# A two-helix minibinder against a ketosteroid isomerase-related protein

A phenylalanine near the end of a β-strand, with prolines nearby, marked the binding site on this ketosteroid isomerase-related protein from Chloroflexota. A 63-residue minibinder laid two helices across the site. All structures and effects on binding described here came from computation, not from experiment.

Target sequence: MEESVRAVLALWDAFDHLDFDAAGALLADDFVCEWPQSGERIRGRANFVAVNAHYPGRWRIRVLRVVAGGDEVVTEVEATWGEEKARAISFFRVRNGRICHLREFWPEPYPAQAWRAAWVEQG

Starting binder: SDEQVRELEELWDGFERRMARLRRRYVAAQGSDDGFTAEDYERRARSYNEQFLERVQEVFARQ

Backbone model:
Amino acid sequence: MEESVRAVLALWDAFDHLDFDAAGALLADDFVCEWPQSGERIRGRANFVAVNAHYPGRWRIRVLRVVAGGDEVVTEVEATWGEEKARAISFFRVRNGRICHLREFWPEPYPAQAWRAAWVEQG
Amino acid sequence: SDEQVRELEELWDGFERRMARLRRRYVAAQGSDDGFTAEDYERRARSYNEQFLERVQEVFARQ
Repeated sequence: MEESVRAVLALWDAFDHLDFDAAGALLADDFVCEWPQSGERIRGRANFVAVNAHYPGRWRIRVLRVVAGGDEVVTEVEATWGEEKARAISFFRVRNGRICHLREFWPEPYPAQAWRAAWVEQG
Repeated sequence: SDEQVRELEELWDGFERRMARLRRRYVAAQGSDDGFTAEDYERRARSYNEQFLERVQEVFARQ
């Protein structure tokens, strides 16, 4: 439990510093990310790092809440881009100190994004 | 806590099912003349997002 929370918080810290190599190092080899609003799924550490590194903006991350049970951690974070703000609800599963699964909710509805199509699967 | 995580997982499963159904509805409408517009999709999706977020925040508040 404590180790799982540490891995997740380290991931958010890496994102807050736009350090995507550090973020990638926290992920398991079989990592999967899912976005339920668009139906997109990212398979693999490299694809996830690439999507975040190519995001057309710079953000800052502030962790608002953390809830954990067993190997699962759920967080609420605030992401800011200049004067814009958004909130993400993220569901993590951790295995052997590495994050193996992420399901992420962003409050604004959105369709699948063309700029990241090369790194995601459509569900 | 384990209970909080379980509640959040249930909320997620319900939300994901609603969103998947909504996406399928919208895609089907593009192949037919049933009148379900992009505005209808966006309105329902926003409502589902708001409901999900509210329920999640209620679980967080019990910490």

Each candidate was made from, and compared with, the best design up to that point, called the template. Mutations always refer to the binder.

## Helix 1 and the Gln37 loop

L8F was predicted to be unfavorable for binding. The binder's Leu8, in helix 1, had rested against the target's Val67, Val74 and Phe91, and the candidate could not be placed reliably. Phenylalanine is also hydrophobic, but its rigid ring may have fitted this patch poorly.

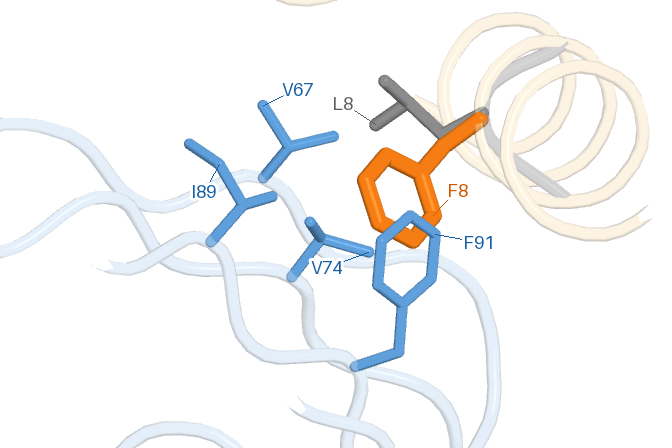
L8F laid onto the template's pose near target Val67, Val74 and Phe91, with the old side chain gray, the new one orange and target residues blue. Throughout, dashed lines are the polar contacts of just the one model drawn; the discussion ignores those that don't recur across predictions.

Upon E16D, the modelled complex formed about as readily. Glu16 of helix 1 had lain near the like charge of the target's Glu34, whereas the shorter aspartate only grazed target Pro36. Any relief of repulsion apparently mattered little, and the template was unchanged.

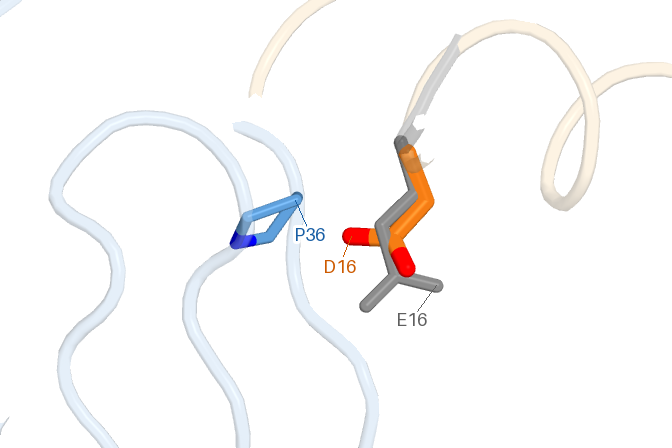
E16D beside target Pro36.

Consider N49S. Relative to the template, the predicted affinity was sharply lowered. Asn49 of helix 2 had hydrogen-bonded to the target's Gln37 and Pro107 backbone while lying against Phe105 and Pro107. The candidate's pose was uncertain, but a short serine could probably not replace an amide that reached two partners.

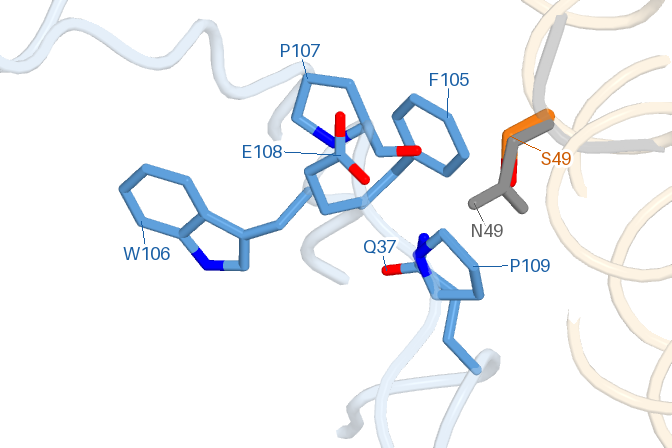
N49S laid onto the template's pose near target Gln37, Phe105 and Pro107.

With E9D/Q63N, binding was expected to be comparable. In helix 1, Asp9 kept both the salt bridge to target Arg103 and the like-charge approach to Glu72. At the binder's C-terminus, Asn63 lost glutamine's hydrogen bond to the target's Val66 backbone and its contact with Val67, while binder Val5 gained a contact with target Gly69. The terminal contacts seemed dispensable, although opposing effects could have cancelled. Neither mutation was kept.

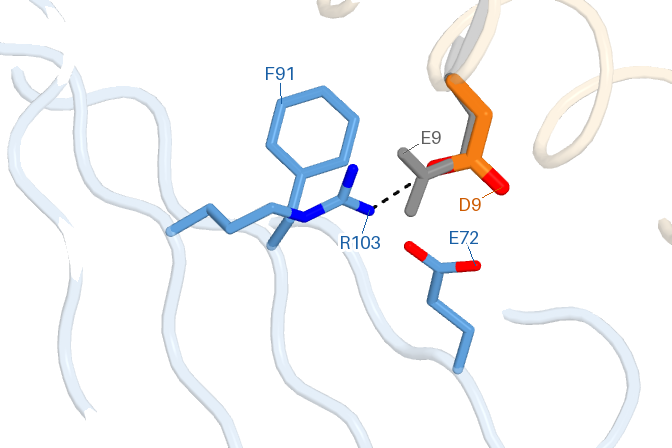
E9D among target Glu72, Phe91 and Arg103.

The predicted affinity of the N49H candidate, set against the template, came out far behind, and no dependable pose emerged. Histidine can form hydrogen bonds, but its ring presumably could not reproduce the geometry of asparagine between the target's Gln37 and Pro107.

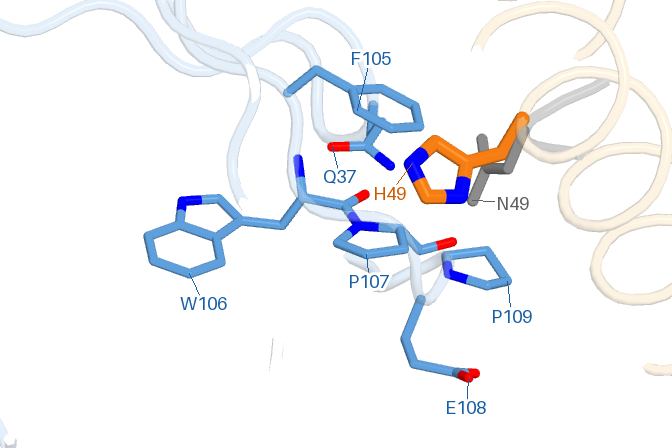
N49H laid onto the template's pose near target Gln37, Phe105 and Pro107.

It seemed from the models that L8Y/F15L was highly unfavorable to binding. Tyrosine brought a ring and a hydroxyl to the hydrophobic site of Leu8. Leucine removed the ring of Phe15, further along helix 1, which had covered the target's Pro36, Gln37 and Phe105. The candidate's position was unresolved, and neither mutation could be blamed alone.

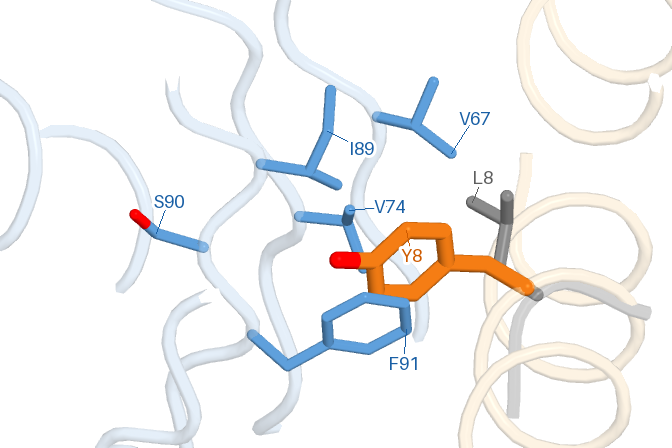
L8Y laid onto the template's pose near target Val67, Val74 and Phe91.

## The strand surface and its margins

E9L/W12E was computed to be unfavorable for binding. Leu9 could not preserve the salt bridge to target Arg103. Glu12 put a charge in place of the helix 1 tryptophan that had spanned the target's Pro36, Phe91, Arg103, Glu104 and Phe105. Losing that broad surface was a plausible cause, but the mutations came together and gave no trustworthy pose.

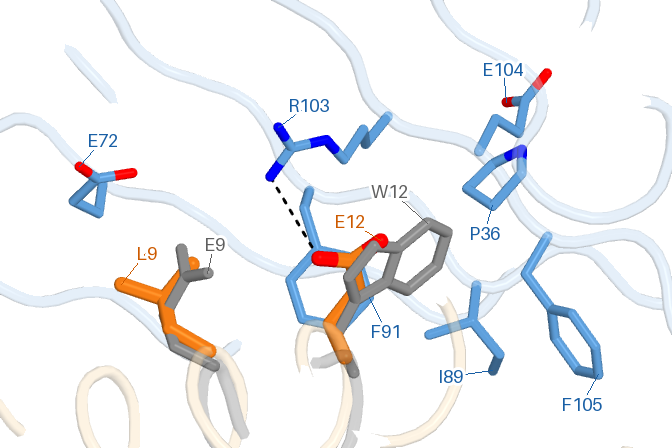
W12E and E9L near target Pro36, Glu72, Phe91, Arg103 and Phe105.

Upon Q63W, the complex was predicted to form less readily, and its arrangement was uncertain. The binder's Gln63 had contacted target Val66 and Val67. Since asparagine had been tolerated without those contacts in a double mutant, tryptophan's bulk was a likelier cause than their loss.

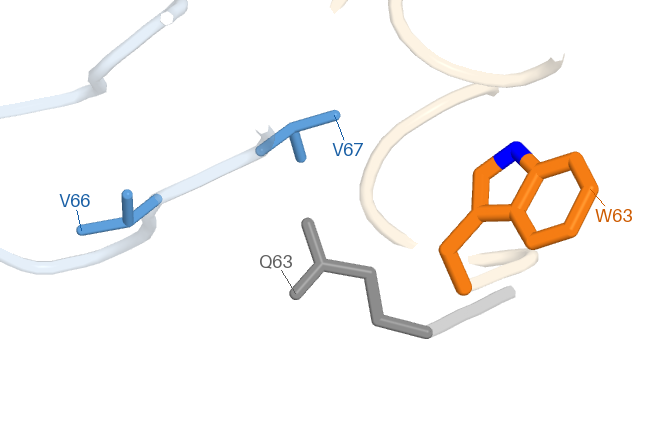
Q63W beside target Val66 and Val67.

Consider Q57N. The computed affinity was lowered. Gln57 of helix 2 had hydrogen-bonded to the target's Glu76. Asparagine carries the same amide on a chain one carbon shorter and may have fallen short, although the model was too uncertain to show this.

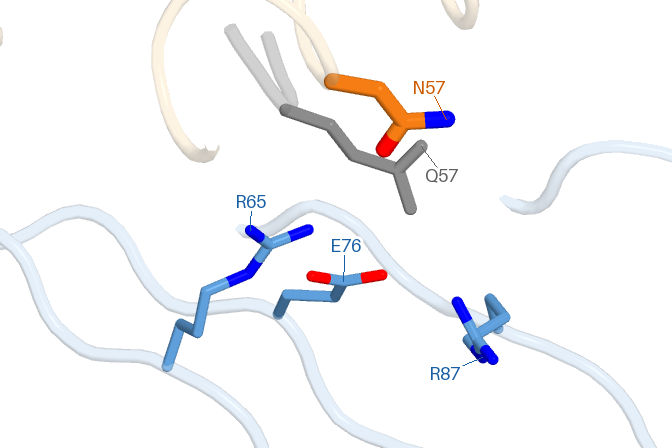
Q57N near target Arg65, Glu76 and Arg87.

With Q4L, binding was expected to be much better. Near the start of helix 1, leucine lay against target Val67 just as glutamine had, and a nonpolar side chain probably suited that valine better. Elsewhere, binder Arg23 gained contact with target Gly39, and binder Leu53 with target Phe105. Both contacts had also appeared with the neutral E16D, so they hardly explained the gain. This candidate became the template.

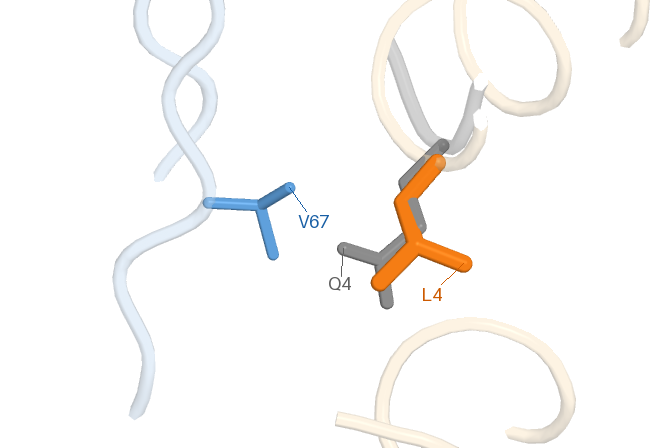
Q4L against target Val67.

## Helix 2 beside Phe105

The modelled affinity of the N49T candidate came out far behind that of the new template. No reliable pose was found. Threonine, like serine, offers only a short hydroxyl side chain, which was unlikely to match asparagine's bonds to the target's Gln37 and Pro107 backbone.

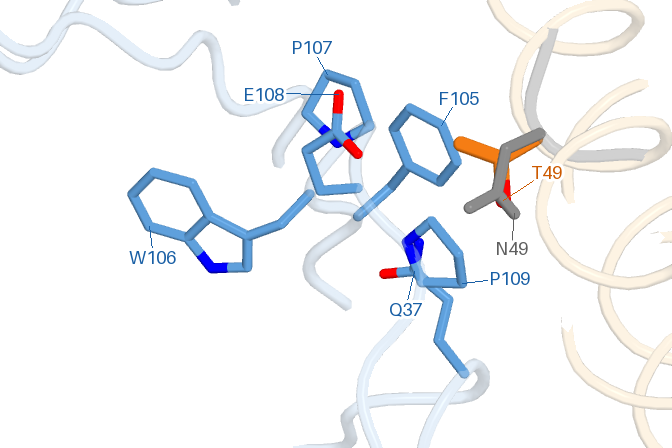
N49T laid onto the template's pose near target Gln37, Phe105 and Pro107.

L53F, when placed in the template, appeared favorable to predicted binding. Leu53 of helix 2 had touched the target's Ile89, Phe105 and Pro107. Phenylalanine kept these contacts and also reached Arg87, suggesting that there was room here for a broader hydrophobic side chain. The mutation was carried forward with Q4L.

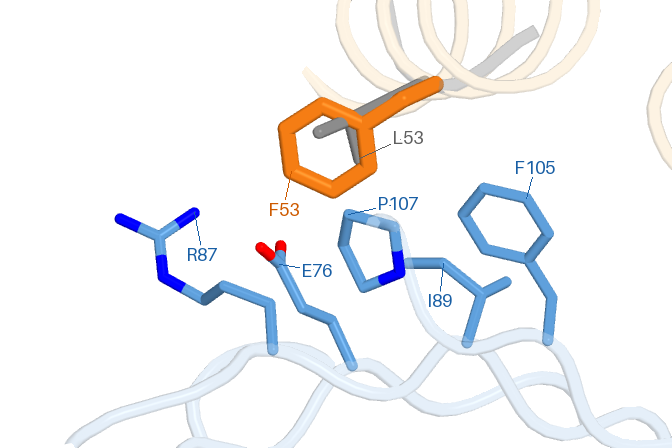
L53F among target Arg87, Ile89, Phe105 and Pro107.

N49T, now in the template bearing Phe53, was predicted to be strongly unfavorable for binding. The candidate again lacked a dependable pose. The larger residue one helical turn away evidently did not make up for the missing amide.

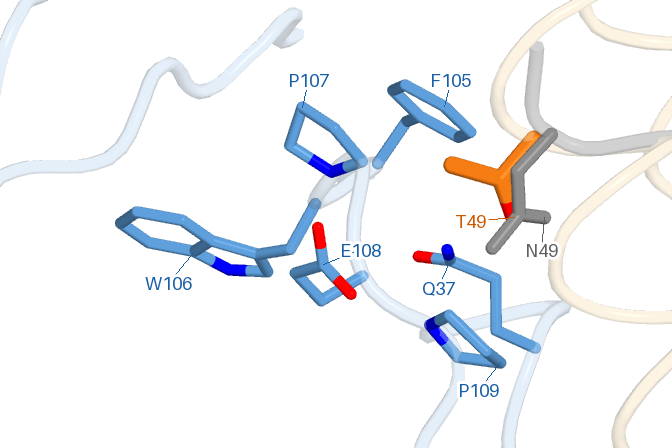
N49T laid onto the Phe53 template's pose near target Gln37, Phe105 and Pro107.

## The two helices across the site

Upon V5L/E9L, the modelled complex formed more readily. In helix 1, Val5 had touched the target's Val67, Ala68 and Glu72, whereas Leu5 met Gly69 and Glu72. Leu9 gave up the salt bridge to target Arg103 and lay against Glu72 and Phe91, without glutamate's like-charge repulsion.

Some binder contacts were lost: Ser1's backbone hydrogen bond to target Ala68, Leu4's contact with Val67, and Phe52's with Phe91. Added hydrophobic surface and reduced repulsion may have outweighed these losses, but neither mutation was tested alone. Both entered the template.

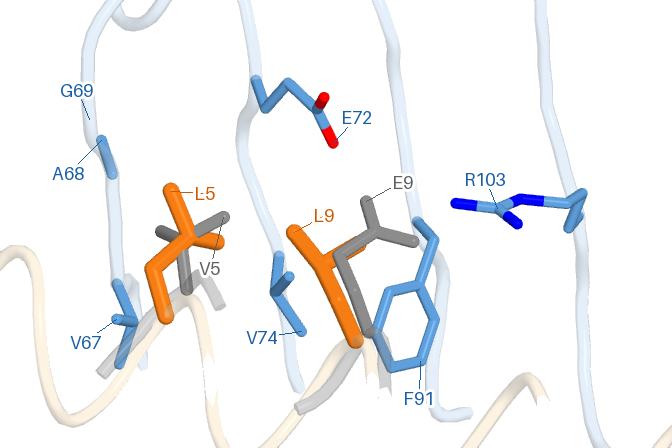
V5L and E9L near target Gly69, Glu72, Phe91 and Arg103.

Consider N49T in this template. The predicted affinity was greatly lowered, and this time the contacts could be examined. Asn49 had hydrogen-bonded to target Gln37 and touched Phe105. Threonine touched the target's Phe105, Pro107 and Pro109 but lacked the hydrogen bond, suggesting that nonpolar contact was a poor substitute for it.

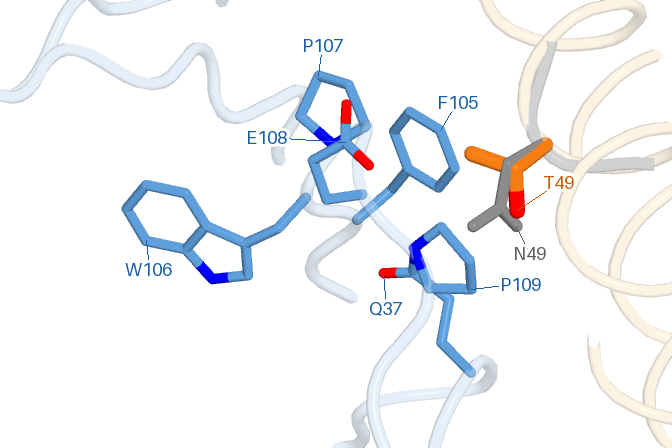
N49T near target Gln37, Phe105, Pro107 and Pro109.

With W12R/N49D, binding was expected to be poorer. Arg12 still touched the target's Phe91, Arg103 and Phe105, but lost Pro36 and Glu104 and brought a positive charge close to Arg103. Asp49 kept the hydrogen bond to target Gln37 while exchanging Phe105 for Pro109. Other contacts shifted: binder Glu16 gained a salt bridge to target Arg103, and binder Met19 left target Gln37. Either mutation could have caused the decline.

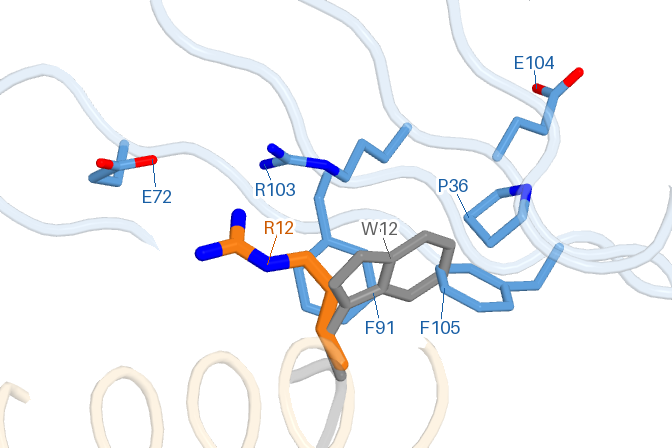
W12R among target Pro36, Phe91, Arg103 and Phe105.

The computed affinity of the L8A candidate came out far behind the template's, with an uncertain pose. Alanine probably left a gap over the target's Val67, Val74 and Phe91. Together with the aromatic substitutions, this suggested a site suited to leucine's size and shape.

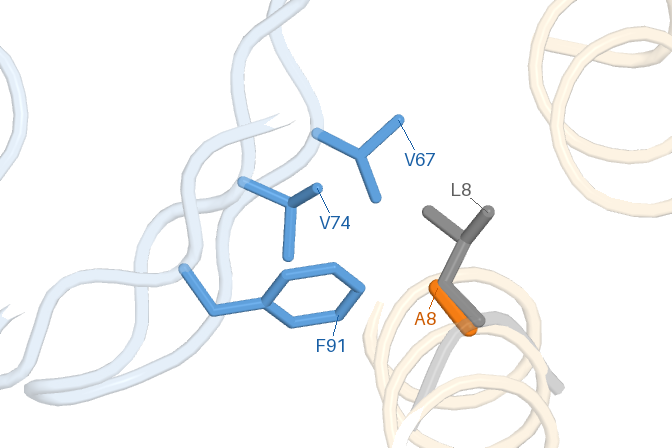
L8A near target Val67, Val74 and Phe91.

It seemed that S1F was very unfavorable to modelled binding. At the binder's N-terminus, serine and phenylalanine alike only brushed target Val67. Binder Leu9 lost contact with target Glu72, and binder Gln63 gained contact with target Val67. These small changes did not explain so large an effect.

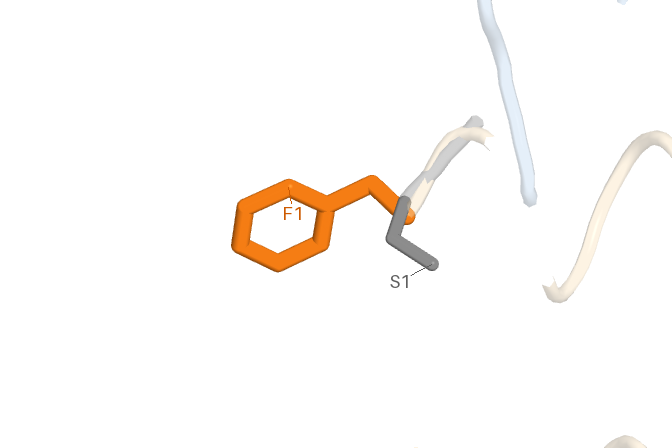
S1F, with no target residue close enough to be drawn.

R23Q/F53I was predicted to be strongly unfavorable for binding. In helix 1, Gln23 kept arginine's hydrogen bond to the target's Pro36 backbone and added one to the Gln37 backbone, in place of the contact with Gly39. Ile53 retained target Ile89 and Phe105 but lost Arg87 and Pro107. Binder Asn49 also lost its hydrogen bond to target Gln37. Thinner packing and that broken bond may both have contributed, but the two mutations were not separated.

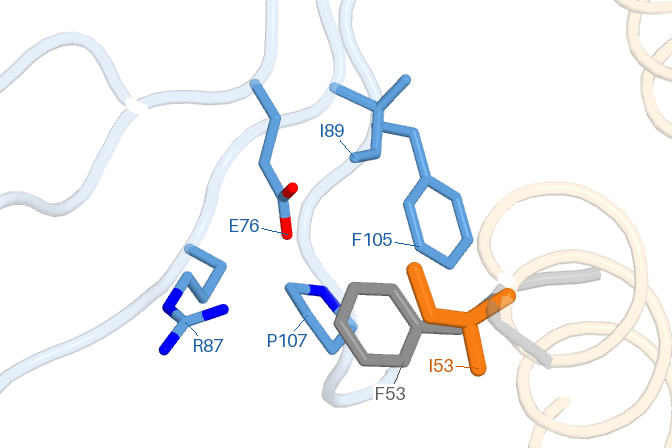
F53I near target Arg87, Ile89, Phe105 and Pro107.

## The interface as a whole

The best design carried Q4L/V5L/E9L/L53F. It was predicted to bind far better than the starting binder, and its interface was modelled with confidence.

Final binder: SDELLRELLELWDGFERRMARLRRRYVAAQGSDDGFTAEDYERRARSYNEQFFERVQEVFARQ

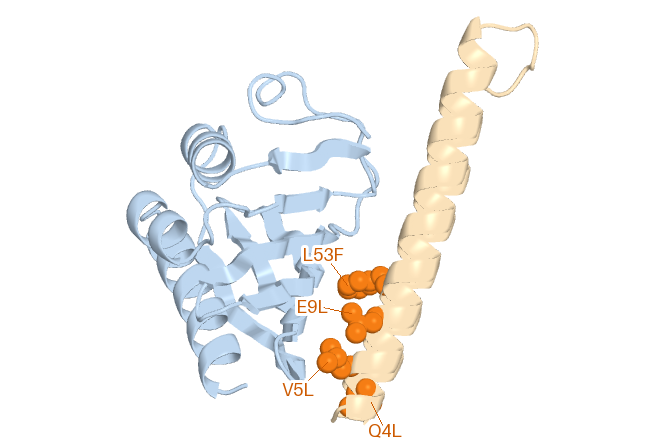
The final complex, with the target pale blue, the binder pale orange and side chains that differ from the start shown as orange spheres.

On helix 1, the predictions favored leucine at position 8, over the target's Val67, Val74 and Phe91, with both alanine and phenylalanine faring worse. They also favored leucine at position 4, although its direct contact did not persist, and leucines at 5 and 9 as a pair beside target Glu72. Binder Trp12 and Phe15 covered the target's Pro36 and Phe105, and replacing either was unfavorable, though only ever tested alongside another mutation. Binder Asp13 supplied a salt bridge to target Arg103.

On helix 2, the predictions favored asparagine at position 49 to hydrogen-bond with target Gln37, phenylalanine at 53 to span target Arg87, Ile89, Phe105 and Pro107, and glutamine at 57 to reach target Glu76. They argued against serine, threonine or histidine at 49, a shorter amide at 57, bulky aromatics at either terminus and, more tentatively, a charge at 12. Overall, the models favored closely fitted hydrophobic side chains over the target's strands, bordered by amides long enough to reach their partners.